# Changing a nanobody against a CBM20 domain-containing protein

A phenylalanine sits in a loop of the target, a CBM20 domain-containing protein, with side chains from several parts of a nanobody gathered around it. However plausible they look, the structures and binding effects described here are computed predictions, and none has been measured.

Target sequence: MKKTTTKITKAASSSSRPAAARPARKAPAKKPAARTTSTKINATIDVGFGNTLYIRGEGPGLSWDRGLAMDCTADDQWTITISDAATPIVFKFLLNDTTWCAGNDYTVEPGGSTTVTPIF

Starting nanobody sequence: QVQLVETGGGLVQTGGSLRLSCKASGRTFNILRMGWFRQAPGKERDFVAKIFWGDGSTTYADSVKGRFTISRDNASNMVYLLMNNLKPEDTAVYYCAAHLRPSSGSRYGTPDVYWGQGTQVTVSS

Numbering runs sequentially along each chain, without an antibody scheme. The phenylalanine is target Phe49, and around it lie binder Arg33, Phe37, Lys50, Ala97, His99 and Val113. Nearby, target Asp75 forms salt bridges with binder Arg33 and Lys50, while binder Phe52 lies along target Cys72 to Asp75. Each step alters the incumbent, the best design so far, in its binding loops: CDR1, CDR2 or CDR3.

Step 1. Gly109Pro in the binder, compared with the starting design, produces roughly equivalent predicted binding. This CDR3 glycine shares a backbone hydrogen bond with target Asn96, whereas proline makes no lasting contact. Elsewhere, binder Lys50 gains a salt bridge to target Asp46 and binder His99 meets target Asn51, which may offset the loss. The change is not kept.

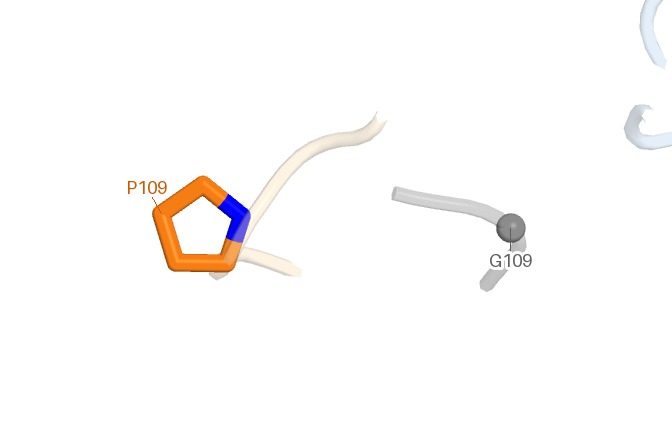
Gly109Pro, with the old binder laid onto the new pose; close-ups show old side chains in gray, new ones in orange and target residues in blue, though none is near enough here. Each close-up shows one of several predicted models, with close polar atoms joined by dashes; only those that persist from model to model count as bonds in the text.

Step 2. For Gly35Leu with Arg101Phe, the predicted binding outlook is strongly negative. In the incumbent, Gly35 of CDR1 grazes target Phe49, and Arg101 of CDR3 grazes target Asp71. The variant cannot be placed reliably on the target. Leucine may crowd the target's ring, or phenylalanine may suit the acidic neighbor poorly, but the two effects cannot be separated.

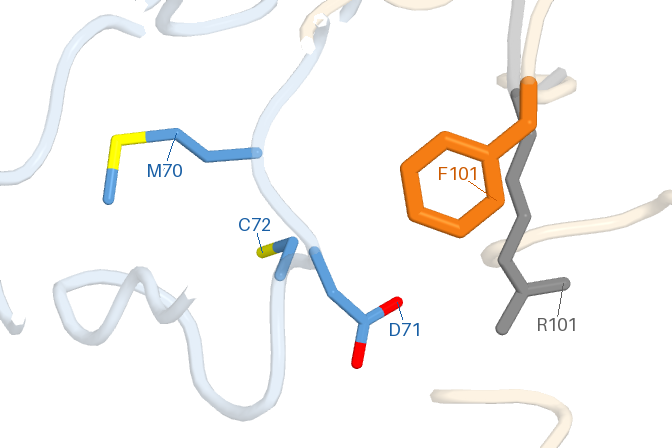
Arg101Phe, laid onto the earlier pose, beside target Met70, Asp71 and Cys72.

Step 3. Against the target, Thr59Val is predicted to make for a far worse binder. The CDR2 threonine hydrogen-bonds to target Asp75, and with valine no dependable pose emerges. Valine has nearly the same shape but no hydroxyl, which suggests that polarity matters beside this charged patch.

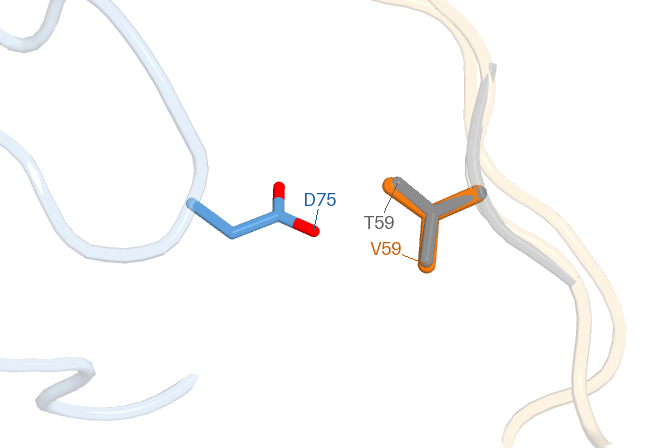
Thr59Val, laid onto the earlier pose, beside target Asp75.

Step 4. In the variant with Ala97Met and Val113Tyr, the binder's modelled hold on the target is much weaker. Both original CDR3 residues rest against target Phe49, and their larger replacements leave the complex uncertain. The pocket around the ring probably has little spare room, though either change could be responsible.

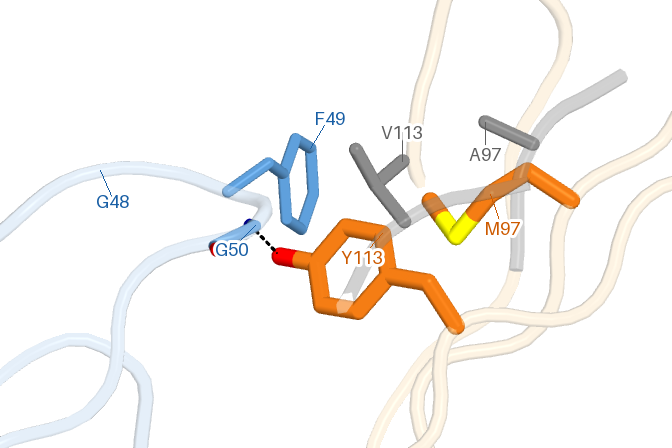
Val113Tyr and Ala97Met with target Gly48, Phe49 and Gly50.

Step 5. Lys50Val, compared with the incumbent, produces far looser predicted binding. This CDR2 lysine does two jobs, lying against target Phe49 and pairing with target Asp75. Valine is short and uncharged, so it plausibly does neither, and the variant finds no convincing placement.

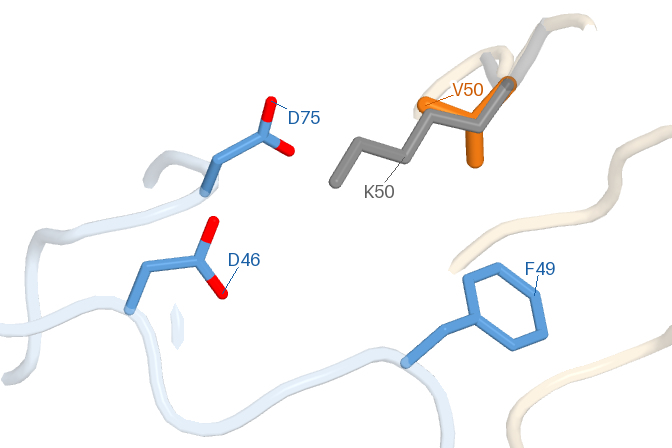
Lys50Val, laid onto the earlier pose, with target Asp46, Phe49 and Asp75.

Step 6. The computed binding outlook for Ser104Ala is neutral. Neither serine nor alanine at this CDR3 position touches the target consistently, so the hydroxyl appears to contribute little. The starting design remains the incumbent.

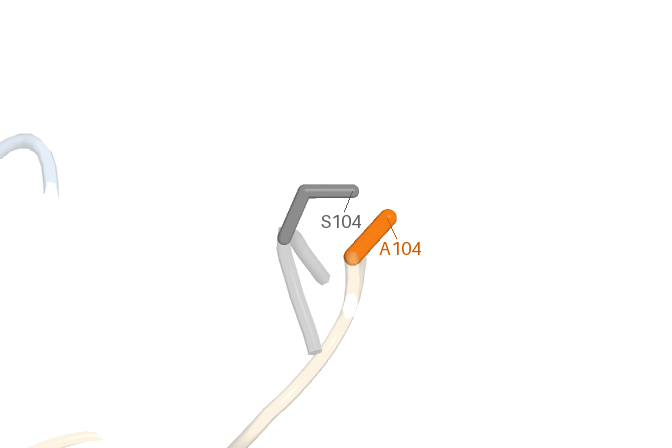
Ser104Ala, with no target residue close enough to draw.

Step 7. Gly35Trp and Arg107Ala together make for a much worse predicted binder, with no trustworthy pose. Tryptophan puts a bulky ring where glycine only brushes target Phe49, and alanine removes the long CDR3 side chain that leans on target Leu68. Crowding at binder position 35 would fit step 2 as well, but neither step tests it alone.

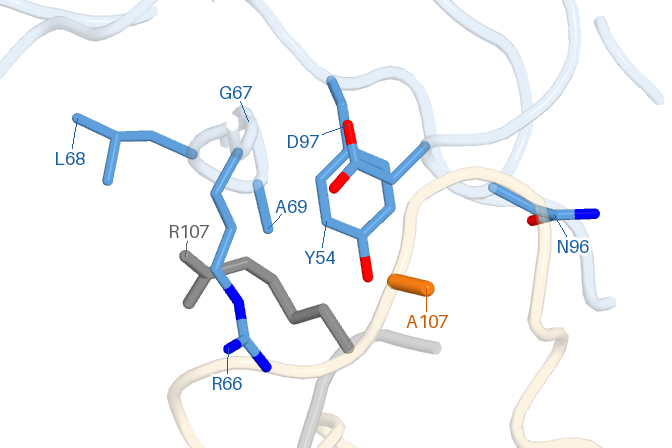
Arg107Ala, laid onto the earlier pose, with target residues including Tyr54, Arg66 and Leu68.

Step 8. With Phe52Gly and Pro102Val, the binder's hold is expected to be far weaker. Phe52 of CDR2 covers target Cys72, Thr73, Ala74 and Asp75, while Pro102 of CDR3 sits against target Thr52 and Ala69. The variant has no well-defined position. Losing the broad aromatic surface is a plausible cause, although the proline change may contribute.

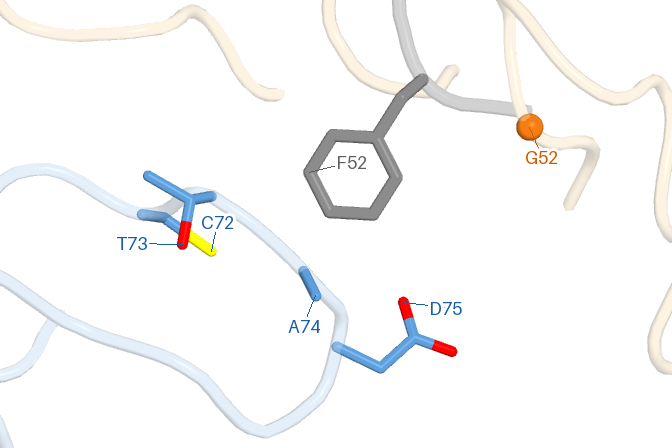
Phe52Gly with target Cys72, Thr73, Ala74 and Asp75.

Step 9. Thr110Arg with Pro111Leu produces looser predicted binding than the incumbent. In CDR3, arginine just reaches target Asn96, where threonine has no regular partner, but leucine gives up proline's light contacts with target Gly50, Asn51 and Asn96. Binder Phe52 also loses touch with target Asp75. Proline's rigidity may help shape the loop, though the pair leaves that open.

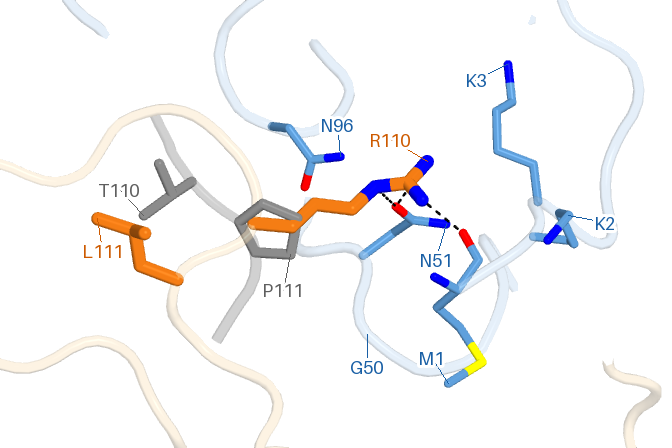
Pro111Leu and Thr110Arg, with the old binder laid onto the new pose, near target residues including Gly50, Asn51 and Asn96.

Step 10. For Tyr108Ser with Thr110Lys, the predicted binding outlook is positive. Serine drops the tyrosine's faint contacts with target Arg66 and Asn96, and lysine picks up a faint one with Asn96. These small differences do not explain the gain. Both CDR3 changes pass into the new incumbent.

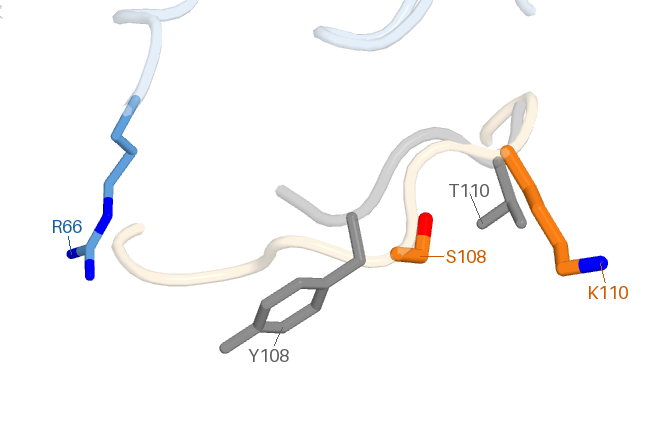
Tyr108Ser and Thr110Lys with target Arg66.

Step 11. Arg33Glu with His99Gln is predicted to make for a far worse binder. Arg33 of CDR1 flanks target Phe49, hydrogen-bonds to the backbone of target Gly48 and pairs with target Asp75. His99 of CDR3 touches target Phe49 and Gly50, bonding to the latter's backbone. The variant yields no reliable complex. Glutamate would be expected to repel the aspartate, but this step alone cannot assign the blame.

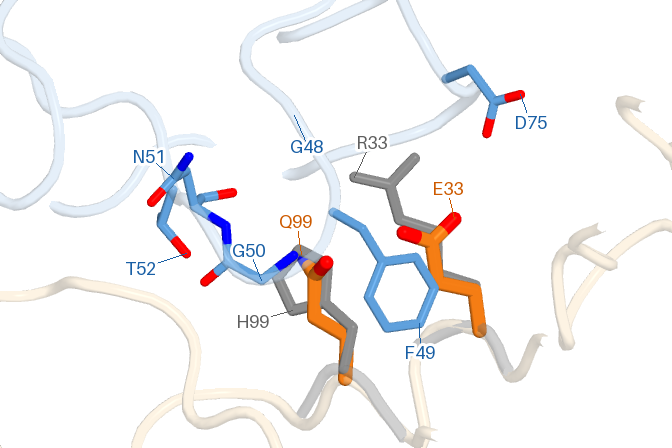
His99Gln and Arg33Glu, laid onto the earlier pose, with target Gly48 to Thr52 and Asp75.

Step 12. In the His99Gln variant, the binder's modelled hold is stronger. Glutamine keeps histidine's contacts and adds a hydrogen bond to the backbone of target Asn51, so its flexible amide may fit this loop better. Binder Arg101 also gains a bond to the backbone of target Cys72. Meanwhile, binder Thr59 and Asp112 lose their hydrogen bonds to target Asp75 and Gly50, respectively, and binder Pro102 leaves target Thr52. His99Gln joins the incumbent, and its success alone points to Arg33Glu as the harmful change in step 11.

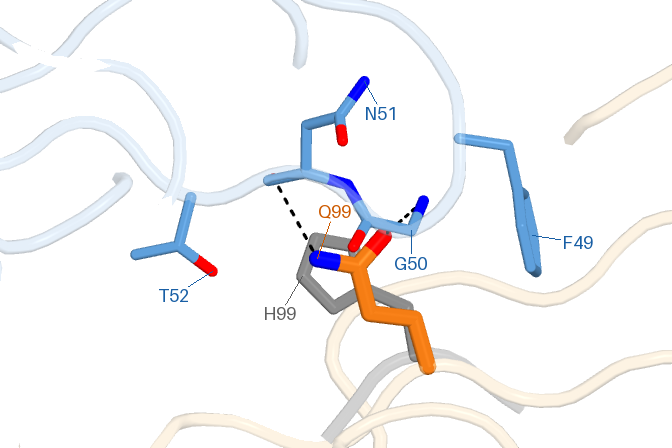
His99Gln with target Phe49, Gly50, Asn51 and Thr52.

Step 13. Arg107His with Val113Ala, compared with the incumbent, produces much looser computed binding. Histidine stays against target Arg66, where the incumbent's arginine now lies, and adds a hydrogen bond to it. Alanine touches target Phe49 in place of valine's contact with target Gly50, and binder Thr59 regains its bond to target Asp75. The contacts do not account for so large a loss.

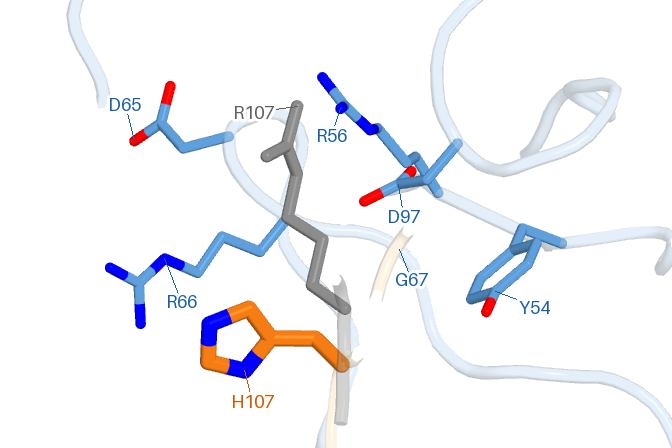
Arg107His with target residues including Tyr54, Asp65 and Arg66.

Step 14. The predicted binding outlook for Phe52His with Gly105Glu is strongly negative. Histidine still covers target Cys72 to Ala74 and bonds to the Cys72 backbone, but it no longer reaches target Asp75. Position 105 in CDR3 has no stable partner before or after. New contacts elsewhere, including binder Asp55 with target Ala74, do not compensate. The cost may come from the smaller, more polar ring or from losing glycine's flexibility.

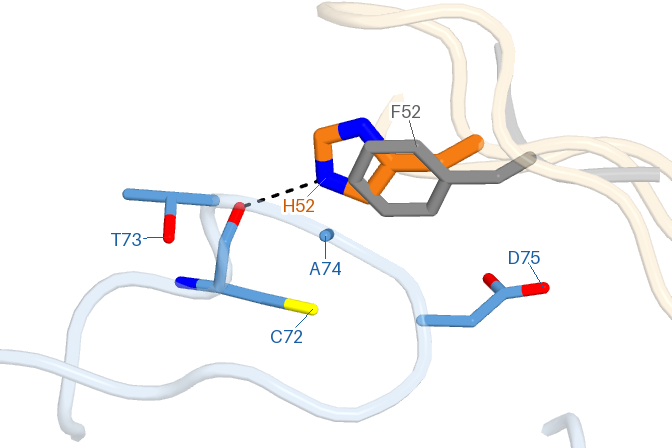
Phe52His with target Cys72, Thr73, Ala74 and Asp75.

Step 15. Against the target, Asn30Gly and Asp55Gly make for a worse predicted binder. Position 30 in CDR1 makes no persistent contact either way, while the CDR2 change removes a light touch on target Ala74. Binder Arg101 also loses its bond to target Cys72. The added glycines may loosen the loops, which could matter even at the edge of the interface.

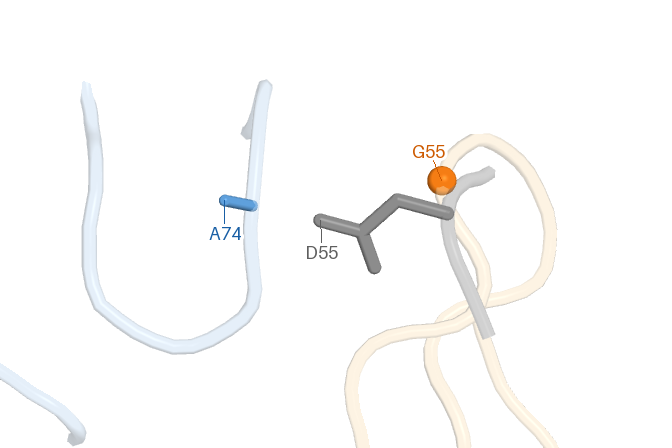
Asp55Gly with target Ala74.

Step 16. In the Ser104Ala variant, now built on the current incumbent, the predicted hold is essentially unchanged. As in step 6, neither side chain settles against the target, and serine stays.

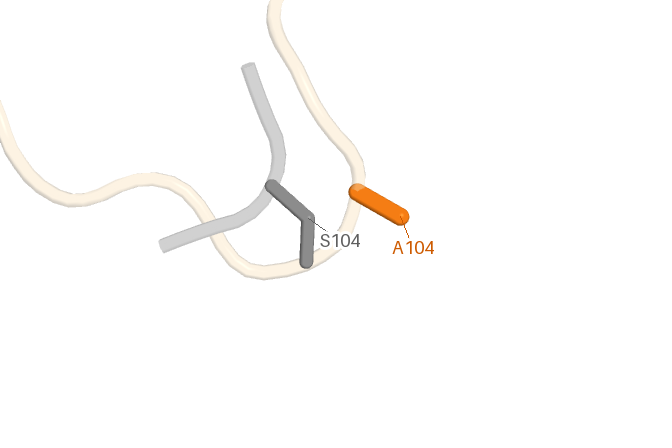
Ser104Ala, with no target residue within drawing distance.

Step 17. Phe52Leu produces far looser predicted binding than the incumbent. Leucine retains contact with target Cys72 to Ala74 but, like histidine, misses Asp75, and binder Arg101 loses its bond to Cys72. Binder Arg33, Lys50 and Thr59 gain contacts without rescuing the design. This single change suggests that hydrophobicity is not enough, and that the strand favors phenylalanine's broad, flat ring.

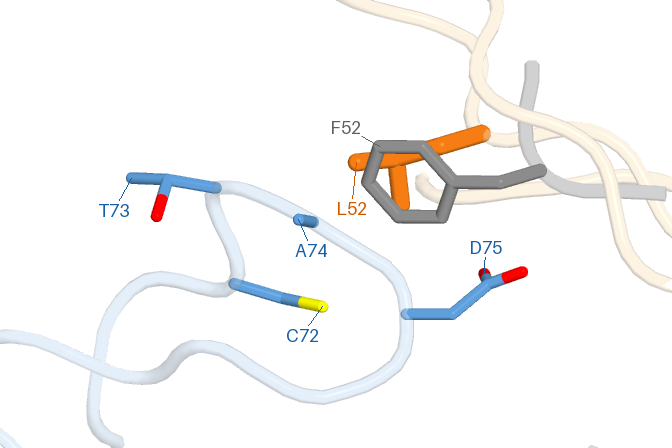
Phe52Leu with target Cys72, Thr73, Ala74 and Asp75.

Step 18. For Pro102Ile with Ser103Met, the computed binding outlook is positive. Isoleucine keeps proline's contact with target Ala69 and also reaches target Thr52, while methionine brushes Ala69 from a previously unengaged position. Binder Ser104 and Pro111 settle against target Asp71 and Asn51, respectively. Better packing along CDR3 may outweigh a new close approach of like charges, binder Arg107 and target Arg66. Both changes are kept, and neither can claim the credit alone.

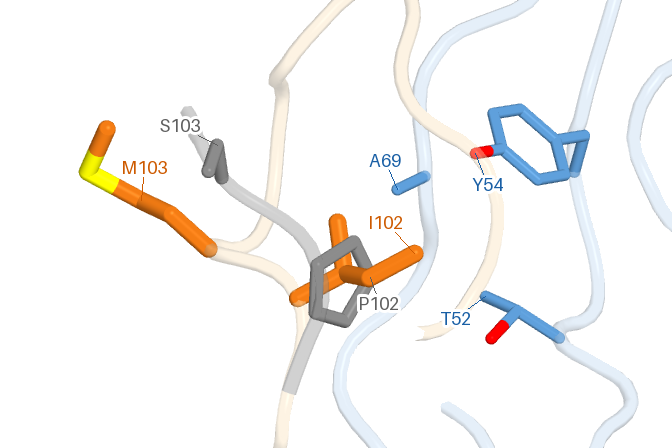
Pro102Ile and Ser103Met with target Thr52, Tyr54 and Ala69.

The best design overall carries His99Gln, Pro102Ile, Ser103Met, Tyr108Ser and Thr110Lys. It is predicted to bind far better than the start, and its interface is modelled with confidence.

Final nanobody sequence: QVQLVETGGGLVQTGGSLRLSCKASGRTFNILRMGWFRQAPGKERDFVAKIFWGDGSTTYADSVKGRFTISRDNASNMVYLLMNNLKPEDTAVYYCAAQLRIMSGSRSGKPDVYWGQGTQVTVSS

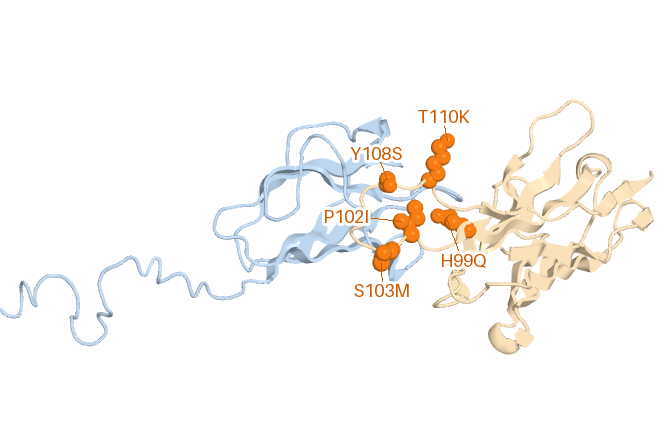
The whole final complex, with the target in pale blue, the binder in pale orange and side chains that differ from the start as orange spheres.

The predictions favor a binder that encloses target Phe49 and offers positive charge to the aspartates beside it. Binder Arg33 and Lys50 do both, each pairing with target Asp75 and the lysine also with target Asp46. Framework Phe37, a small Ala97 and Gln99 complete the binder's pocket, with the glutamine bonding to the backbone of target Gly50 and Asn51. Binder position 52 does best with phenylalanine along target Cys72 to Asp75. In CDR3, the favored design sets hydrophobic Ile102 against target Thr52 and Ala69, pairs Arg101 with target Asp71, and bonds the backbone of Gly105 and Ser106 to target Ala69.

The predictions argue against an acid at binder position 33, valine at 50 or 59, and smaller substitutes for Phe52. On the weaker evidence of paired changes, they also discourage added bulk at 35 and 97, replacing Arg107, Pro111 or Val113, and glycines at 30 and 55. An extra hydrogen bond is not enough reason to accept a change, since several variants gain one and are still predicted to bind far more weakly.